Substitutions in a minibinder designed against a GIY-YIG nuclease family protein

The starting design is a 67-residue minibinder with two strands followed by two helices, and it has no reliably defined position on its target, a GIY-YIG nuclease family protein from Actinomycetes. All structures and binding changes described here are computed, and none is measured in the laboratory.

Target sequence: MCVGSDPETARRKFRERVEELGGEVVESAWFGVDVPHQVICRDGHLVTPRPTSVQQGQGICRECAGKIWDAFYIVQDESTMILKVGVTSGSPRPRLMLHARDGFTKVLLTATGLPGKVAPDLETAVLRALAQAGITPVRGREYFDLTAKDLIFGIVDRRLSELDHINFDSRRKLDR

Starting binder sequence: QSYNFSFSWQGFPLVYEYTAAELDALEASLEAEIAAARPRTRREKRRLAFLQHMLREVREFKREIGQ

Modelled complex:
């Protein structure tokens, strides 16, 4: 049995734990459990957690610790005519600036301050409805050809129009 | 030319980017759905309330931009 001393086992455990937390290990090499390794978190931050810290139950991204996912957005890259659906915490501005650096400079929609799990549920509803309509992403899971825009806006409008906001309160926000 | 059409629904802000032509189409679509609405369930009544609110906001916004 190889525990803690087998580099291949330690590397695999780290990758699995990062993936359980929604991230992706992007470091090309393994430097051992006590060395920071490059990871992309679920919100797209480039971070450098140590494998030992993650195995001890700490999260992979300090910026995401304790965040409430309460903002929904759609951005567009006008040169490729691709749009991206996303969720973030608090002001969407920092996340929108990162997308702008990747060419997604046009902001088609923002909805902020959404209660409870409305923002992530909205993202899920959009993705599910597109799949049910036979519309597949052009890249990853959240990127679509602009021809999907009207269907996406329709789904967003319907979901937002059907919210029973009175049934939400601060106790029902995502607990992290 | 695109505009940032914004309004609040149940206390949360929404911002949509629309061209003038898209705002006209949105207004017409809202008017048509409202006119055809025959709400029976609580969900359907909430949707009608949203549509009516959004229509009022679109009309006010169009006045503000001279559309």
């Amino acid at each position: 049995m190889c525990v803690g001393s087998d580099p291949e086992t330690a590397r695999r455990k780290f990758r699995e734990r990062v993936e359980e937390l929604g991230g992706e290990v992007v470091e090309s090499a393994w430097f051992g459990v006590d060395v920071p390794h490059q990871v992309i978190c679920r919100d797209g931050h480039l971070v450098t957690p140590r494998p030992t810290s993650v195995q001890q139950g700490q999260g992979i991204c300090r910026e995401c610790a304790g965040k409430i996912w309460d903002a929904f957005y759609i951005v567009q890259d006008e040169s490729t005519m691709i749009l991206k659906v996303g969720v973030t915490s608090g002001s969407p501005r920092p996340r929108l600036m990162l997308h702008a650096r990747d060419g997604f400079t046009k902001v088609l929609l923002t909805a902020t301050g959404l209660p409870g799990k409305v923002a992530p549920d909205l993202e899920t509803a959009v993705l599910r409805a597109l799949a049910q309509a036979g519309i597949t992403p052009v890249r990853g899971r959240e990127y679509f050809d602009l021809t999907a825009k009207d269907l996406i806006f329709g789904i967003v409008d319907r979901r937002l129009s059907e919210l029973d906001h009175i049934n939400f309160d601060s106790r029902r926000k995502l607990d992290r | 030319q695109s505009y940032n059409f914004s309004f609040s629904w149940q206390g949360f802000p929404l911002v949509y980017e629309y061209t003038a032509a898209e705002l006209d189409a949105l207004e017409a679509s809202l008017e048509a759905e409202i006119a055809a609405a025959r709400p029976r369930t609580r969900r359907e009544k909430r949707r009608l309330a949203f549509l009516q609110h959004m229509l009022r906001e679109v009309r006010e916004f169009k006045r503000e931009i001279g559309q």

Each mutant is made from, and compared with, the best design so far, called the baseline. Substitutions are always in the binder.

The predicted effect on affinity of Y16L, R42N and R46E together is detrimental. They remove an aromatic ring from the second strand and positive charge from the second helix. Neither the mutant nor the starting design has a dependable placement, so no contact explains the decline, and the substitutions are dropped.

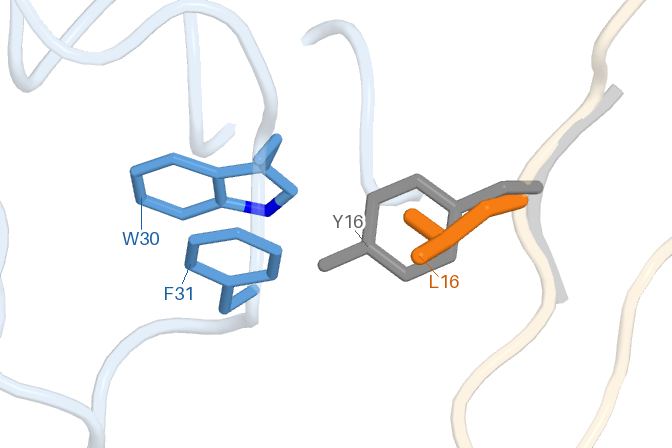
Y16L near target W30 and F31, with the old binder laid onto the new pose, the old side chain gray, the new one orange and target residues blue. Each close-up shows one of several predicted models, with close polar atoms joined by dashes; only those that persist from model to model count as bonds in the text.

Judged against the baseline, W9N is predicted to confer diminished binding. A large aromatic side chain on the first strand becomes a small amide. The binder's position remains uncertain, leaving the cause unclear, and W9 is retained.

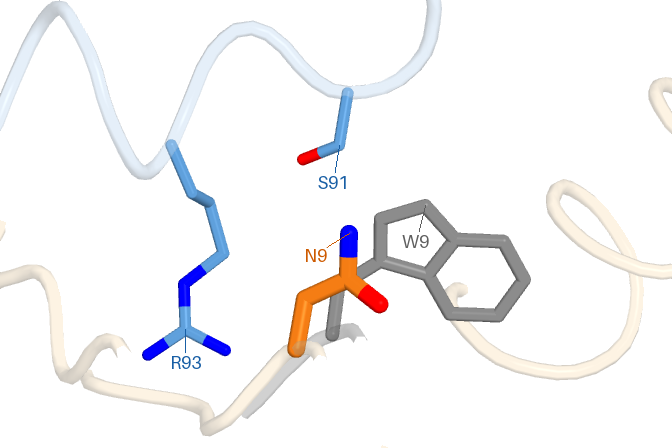
W9N near target S91 and R93, with the old binder laid onto the new pose.

For the E17N mutant, predicted binding improves greatly. The binder now takes a defined position. N17, on the second strand, forms a backbone-to-backbone hydrogen bond with target L108, rests against that residue, and hydrogen-bonds through its backbone to target K149. A shorter, neutral side chain may let the strand settle along the target's own strand, although these largely main-chain contacts do not show why glutamate fares worse. E17N enters the baseline.

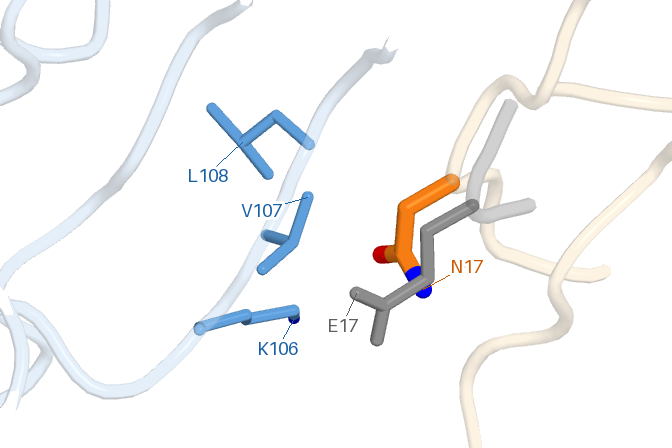
E17N with target K106, V107 and L108.

Combined, N4D, S29E and F50R have a strongly detrimental predicted effect on affinity. In the baseline, N4 on the first strand grazes target V107, S29 on the first helix makes no lasting contact, and F50 on the second helix lies against target D157 and S161. The mutant loses its defined placement and is discarded. Exchanging the F50 ring for a flexible, charged chain is a plausible cause, but the substitutions cannot be separated.

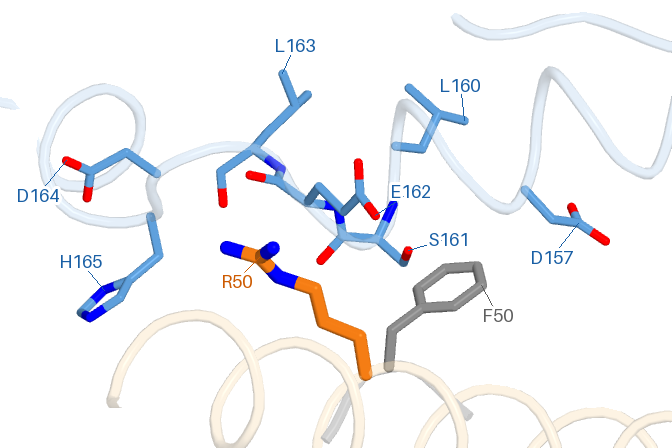
F50R near target D157 and L160 through H165, with the mutant laid onto the earlier design's pose.

Relative to the baseline, E22K confers sharply diminished binding in the model. E22, on the first helix, forms a salt bridge with target K149 while sitting near the like charge of target D150. With lysine, the binder no longer docks reliably. The reversal presumably turns attraction to K149 into repulsion, outweighing any benefit near D150. E22 stays.

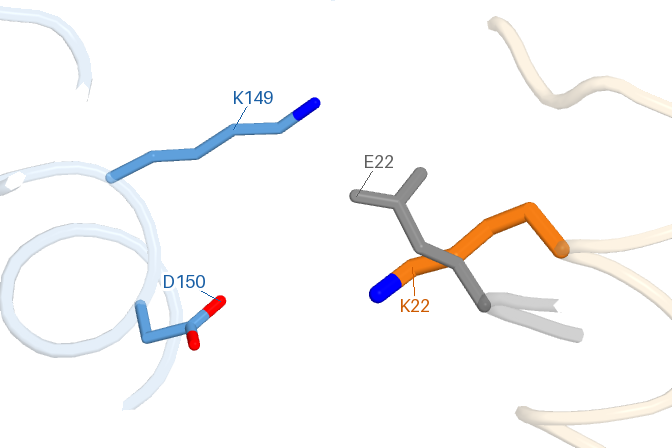
E22K with target K149 and D150.

For the R47K mutant, binding probably deteriorates. R47, on the second helix, lies against target R158 and S161 and hydrogen-bonds to S161, whereas lysine only brushes target G154 and S161. Binder W9 and Q10 gain contacts around target S161, L163 and H165, but binder Y16, Y18 and E22 lose their hold on target D157, F153 and K149, respectively. Arginine's flat, hydrogen-bonding tip appears to help seat the binder despite the like charge of R158, and R47 is kept.

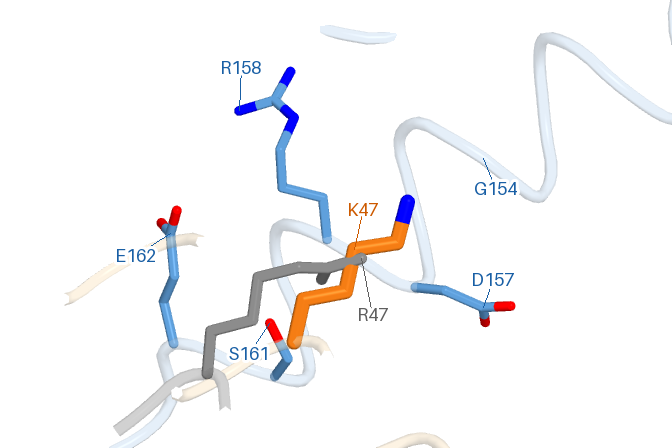
R47K with target G154, D157, R158, S161 and E162.

The computed effect on affinity of L14E, R46M and F50M is severely detrimental. In the baseline, L14 on the second strand nestles against target A111 and L160. R46 runs along target S161 through D164, hydrogen-bonding to the L163 backbone, and F50 covers target D157 and S161. The mutant has no settled position and is rejected. A carboxylate in a nonpolar patch, a lost hydrogen-bond donor and a lost ring could each contribute.

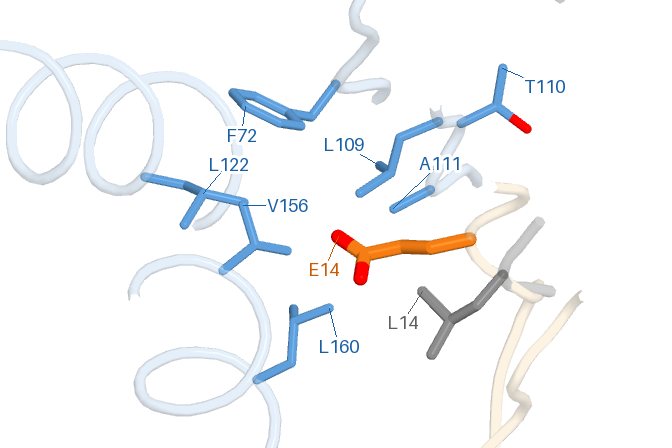
L14E near target F72, L109, T110, A111, L122, V156 and L160, with the mutant laid onto the earlier design's pose.

Compared with the baseline, E33W is expected to confer much weaker binding. E33, on the first helix, only skims target R158, yet tryptophan leaves the binder without a reliable placement. So light a contact does not explain the size of the loss, though added bulk or the removal of a negative charge near R158 may matter. E33 is retained.

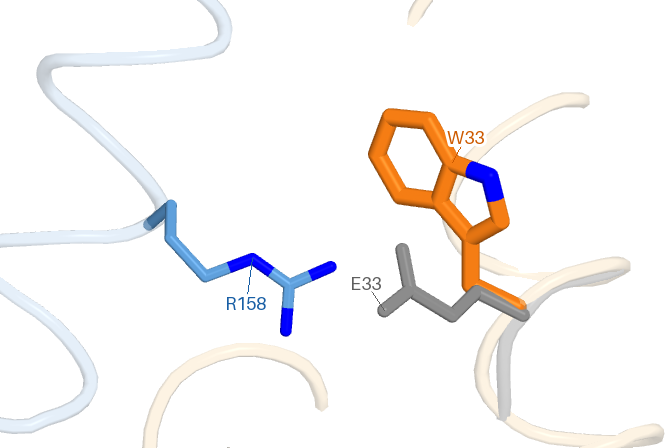
E33W near target R158, with the mutant laid onto the earlier design's pose.

For the P13N mutant, binding probably improves. Both residues, on the second strand, form a backbone-to-backbone hydrogen bond with target T112. The proline's close contact with T112 disappears, and binder Y16 and F50 ease away from target D157, so the contacts do not account for the gain. One possibility is that asparagine, with a backbone NH and no constraining ring, suits a paired strand better. P13N is carried forward.

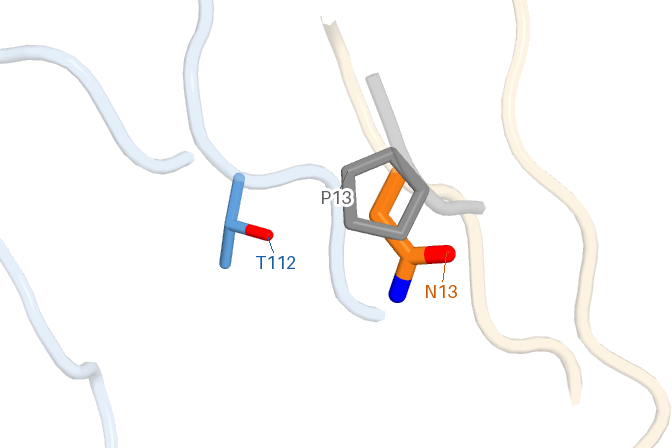
P13N with target T112.

The modelled effect of R46K on affinity is detrimental. R46, on the second helix, hydrogen-bonds to the backbone of target E162 and L163 and leans on target D164. Lysine keeps the L163 bond and forms a salt bridge with D164, but loses the E162 bond. Arginine's ability to span neighboring carbonyls at the end of a target helix seems to be worth more than the ion pair. R46 stays.

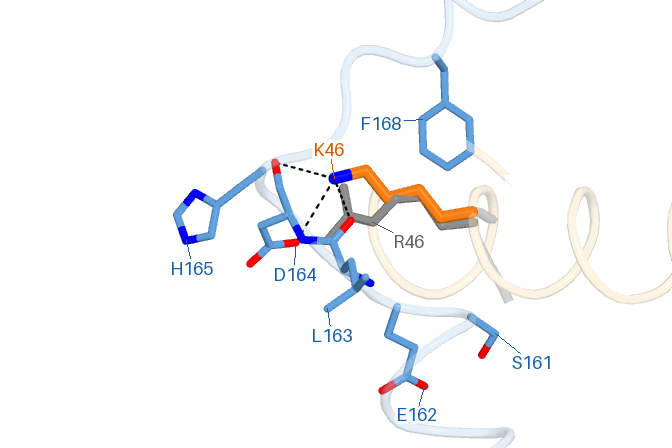
R46K with target S161 through H165 and F168.

Judged against the baseline, F12H confers diminished predicted binding. F12, on the second strand, fits against target G113, L114, L160 and L163. Histidine keeps G113 and L114 but loses L160 and L163, and the return of binder Y16 to target D157 does not compensate. The smaller, more polar ring probably fills this leucine-rich pocket less well, and F12 is kept.

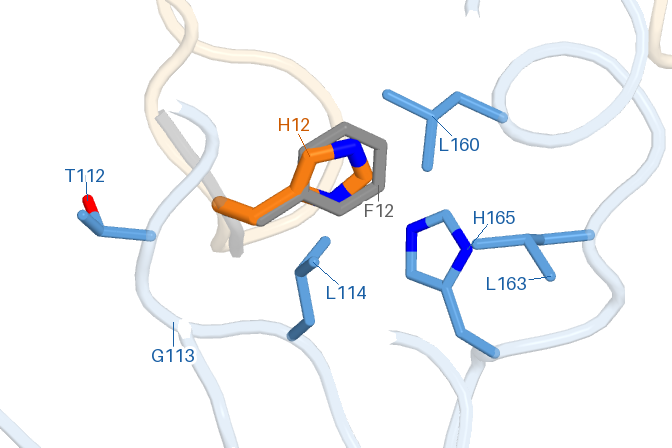
F12H with target T112, G113, L114, L160, L163 and H165.

For the mutant carrying N13P, V15T and L51A, binding is expected to deteriorate. Binder positions 13 and 15 keep their main-chain hydrogen bonds to target T112 and T110, and position 51 on the second helix stays out of steady contact. Elsewhere, binder W9, F12 and Y16 gain contacts, while F12, Y18 and R46 lose target L160, F153 and D164, respectively. Restoring proline undoes a substitution that helped on its own and may explain part of the decline, but the effects of V15T and L51A are unresolved. None is kept.

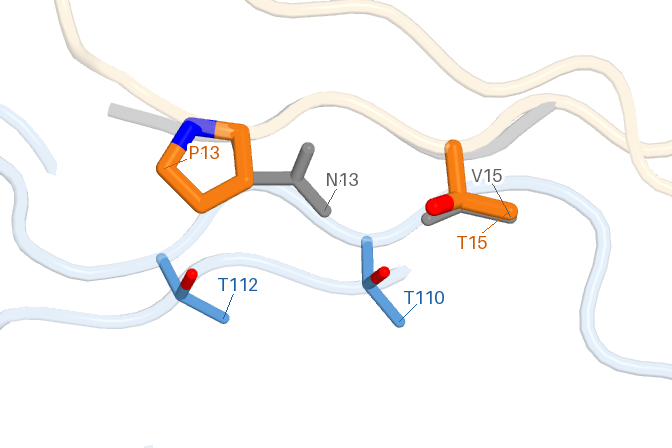
N13P and V15T with target T110 and T112.

No effect on affinity is expected from E60R. Neither side chain at this position on the second helix makes lasting contact with the target, which is probably why the charge reversal is tolerated. The baseline is unchanged.

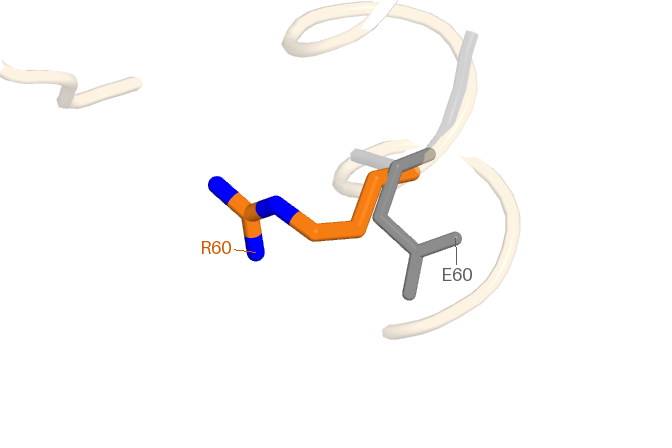
E60R, with no target residue close enough to be drawn.

Relative to the baseline, M54K is predicted to confer improved binding. M54, on the second helix, has no steady partner, whereas lysine forms a salt bridge with target D157. Binder Y16 also settles against D157, the N17 backbone regains its bond to target K149, F12 trades target G113 for P115, and L14 slips from target L160. The new charge pair is the likeliest source of the gain, and M54K joins the baseline.

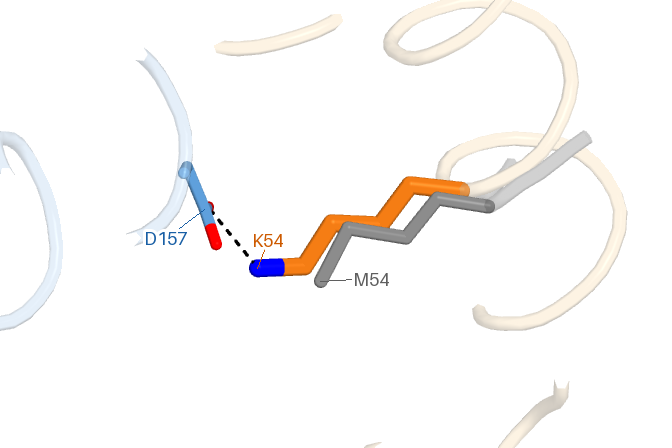
M54K with target D157.

For the mutant combining S6R, A49R and H53Q, binding probably improves. None of these positions, one on the first strand and two on the second helix, steadily touches the target before or after. Instead, binder W9 gains a hydrogen bond to the target L160 backbone, L14 returns to L160, and the N13 backbone adds a bond to target T112. The effect appears indirect and cannot be assigned to any one substitution. All three are carried forward.

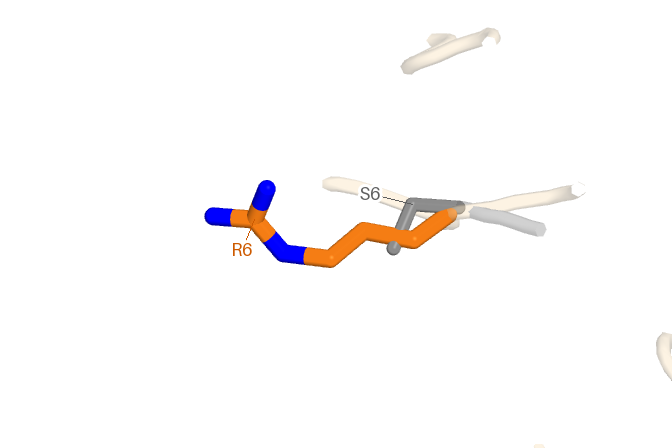
S6R, with no target residue close enough to be drawn.

Essentially no effect on affinity is predicted for R43N. Both side chains, on the second helix, rest against target E162, and binder Q10 picks up a contact with target H165. R43 forms no salt bridge with E162, which may explain why its charge is dispensable. The baseline keeps R43.

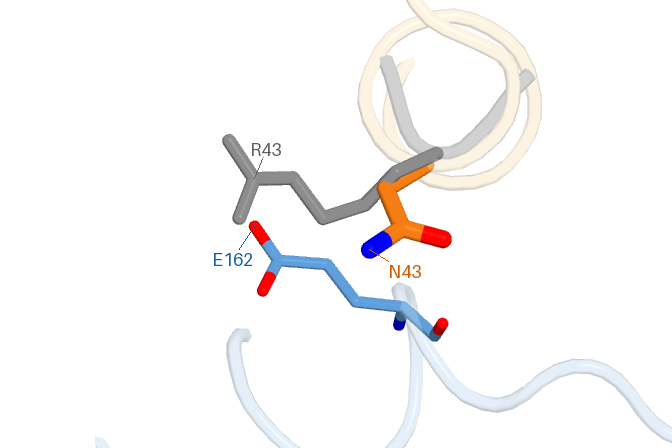
R43N with target E162.

The best design overall carries S6R, P13N, E17N, A49R, H53Q and M54K. Its interface is modelled with confidence, and its predicted binding is far better than that of the starting design.

Final binder sequence: QSYNFRFSWQGFNLVYNYTAAELDALEASLEAEIAAARPRTRREKRRLRFLQQKLREVREFKREIGQ

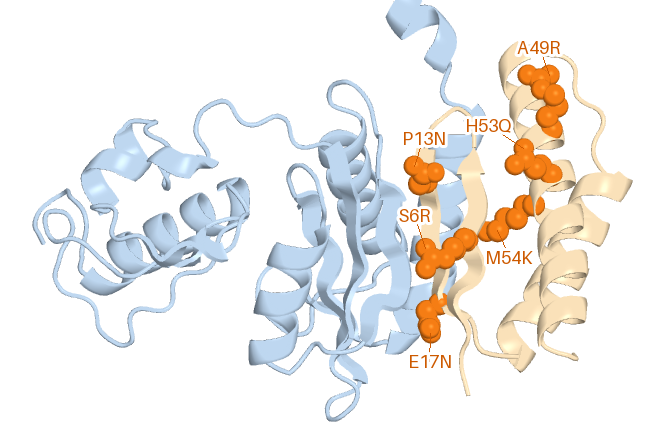
The final complex, with the target pale blue, the binder pale orange and side chains that differ from the start as orange spheres.

Against this target, the predictions favor a binder that pairs one strand with the target's strand and lays helices against the adjacent target helix. Binder positions 13, 15 and 17 hydrogen-bond backbone to backbone with target T112, T110 and L108, and asparagine is preferred over proline at 13 and over glutamate at 17. The intervening side chains are nonpolar or aromatic. Binder F12 fills the pocket around target L114, P115, L160 and L163, L14 covers target A111 and L160, and Y16 and Y18 lie against target F153. Of these, only F12 is tested alone.

Along the target helix, the predictions favor an acid at binder position 22 for target K149 and a lysine at 54 for target D157. They favor arginine at 46 for the backbone around target E162, and at 47 for target S161. Binder E33, which forms a salt bridge with target R158 in the final model, and F50, which covers target D157 and S161, also appear worth keeping, while positions 43 and 60 tolerate the changes tried. The predictions argue against reversing the charge at 22, placing tryptophan at 33, putting a more polar ring at 12, or treating lysine as interchangeable with arginine at 46 and 47.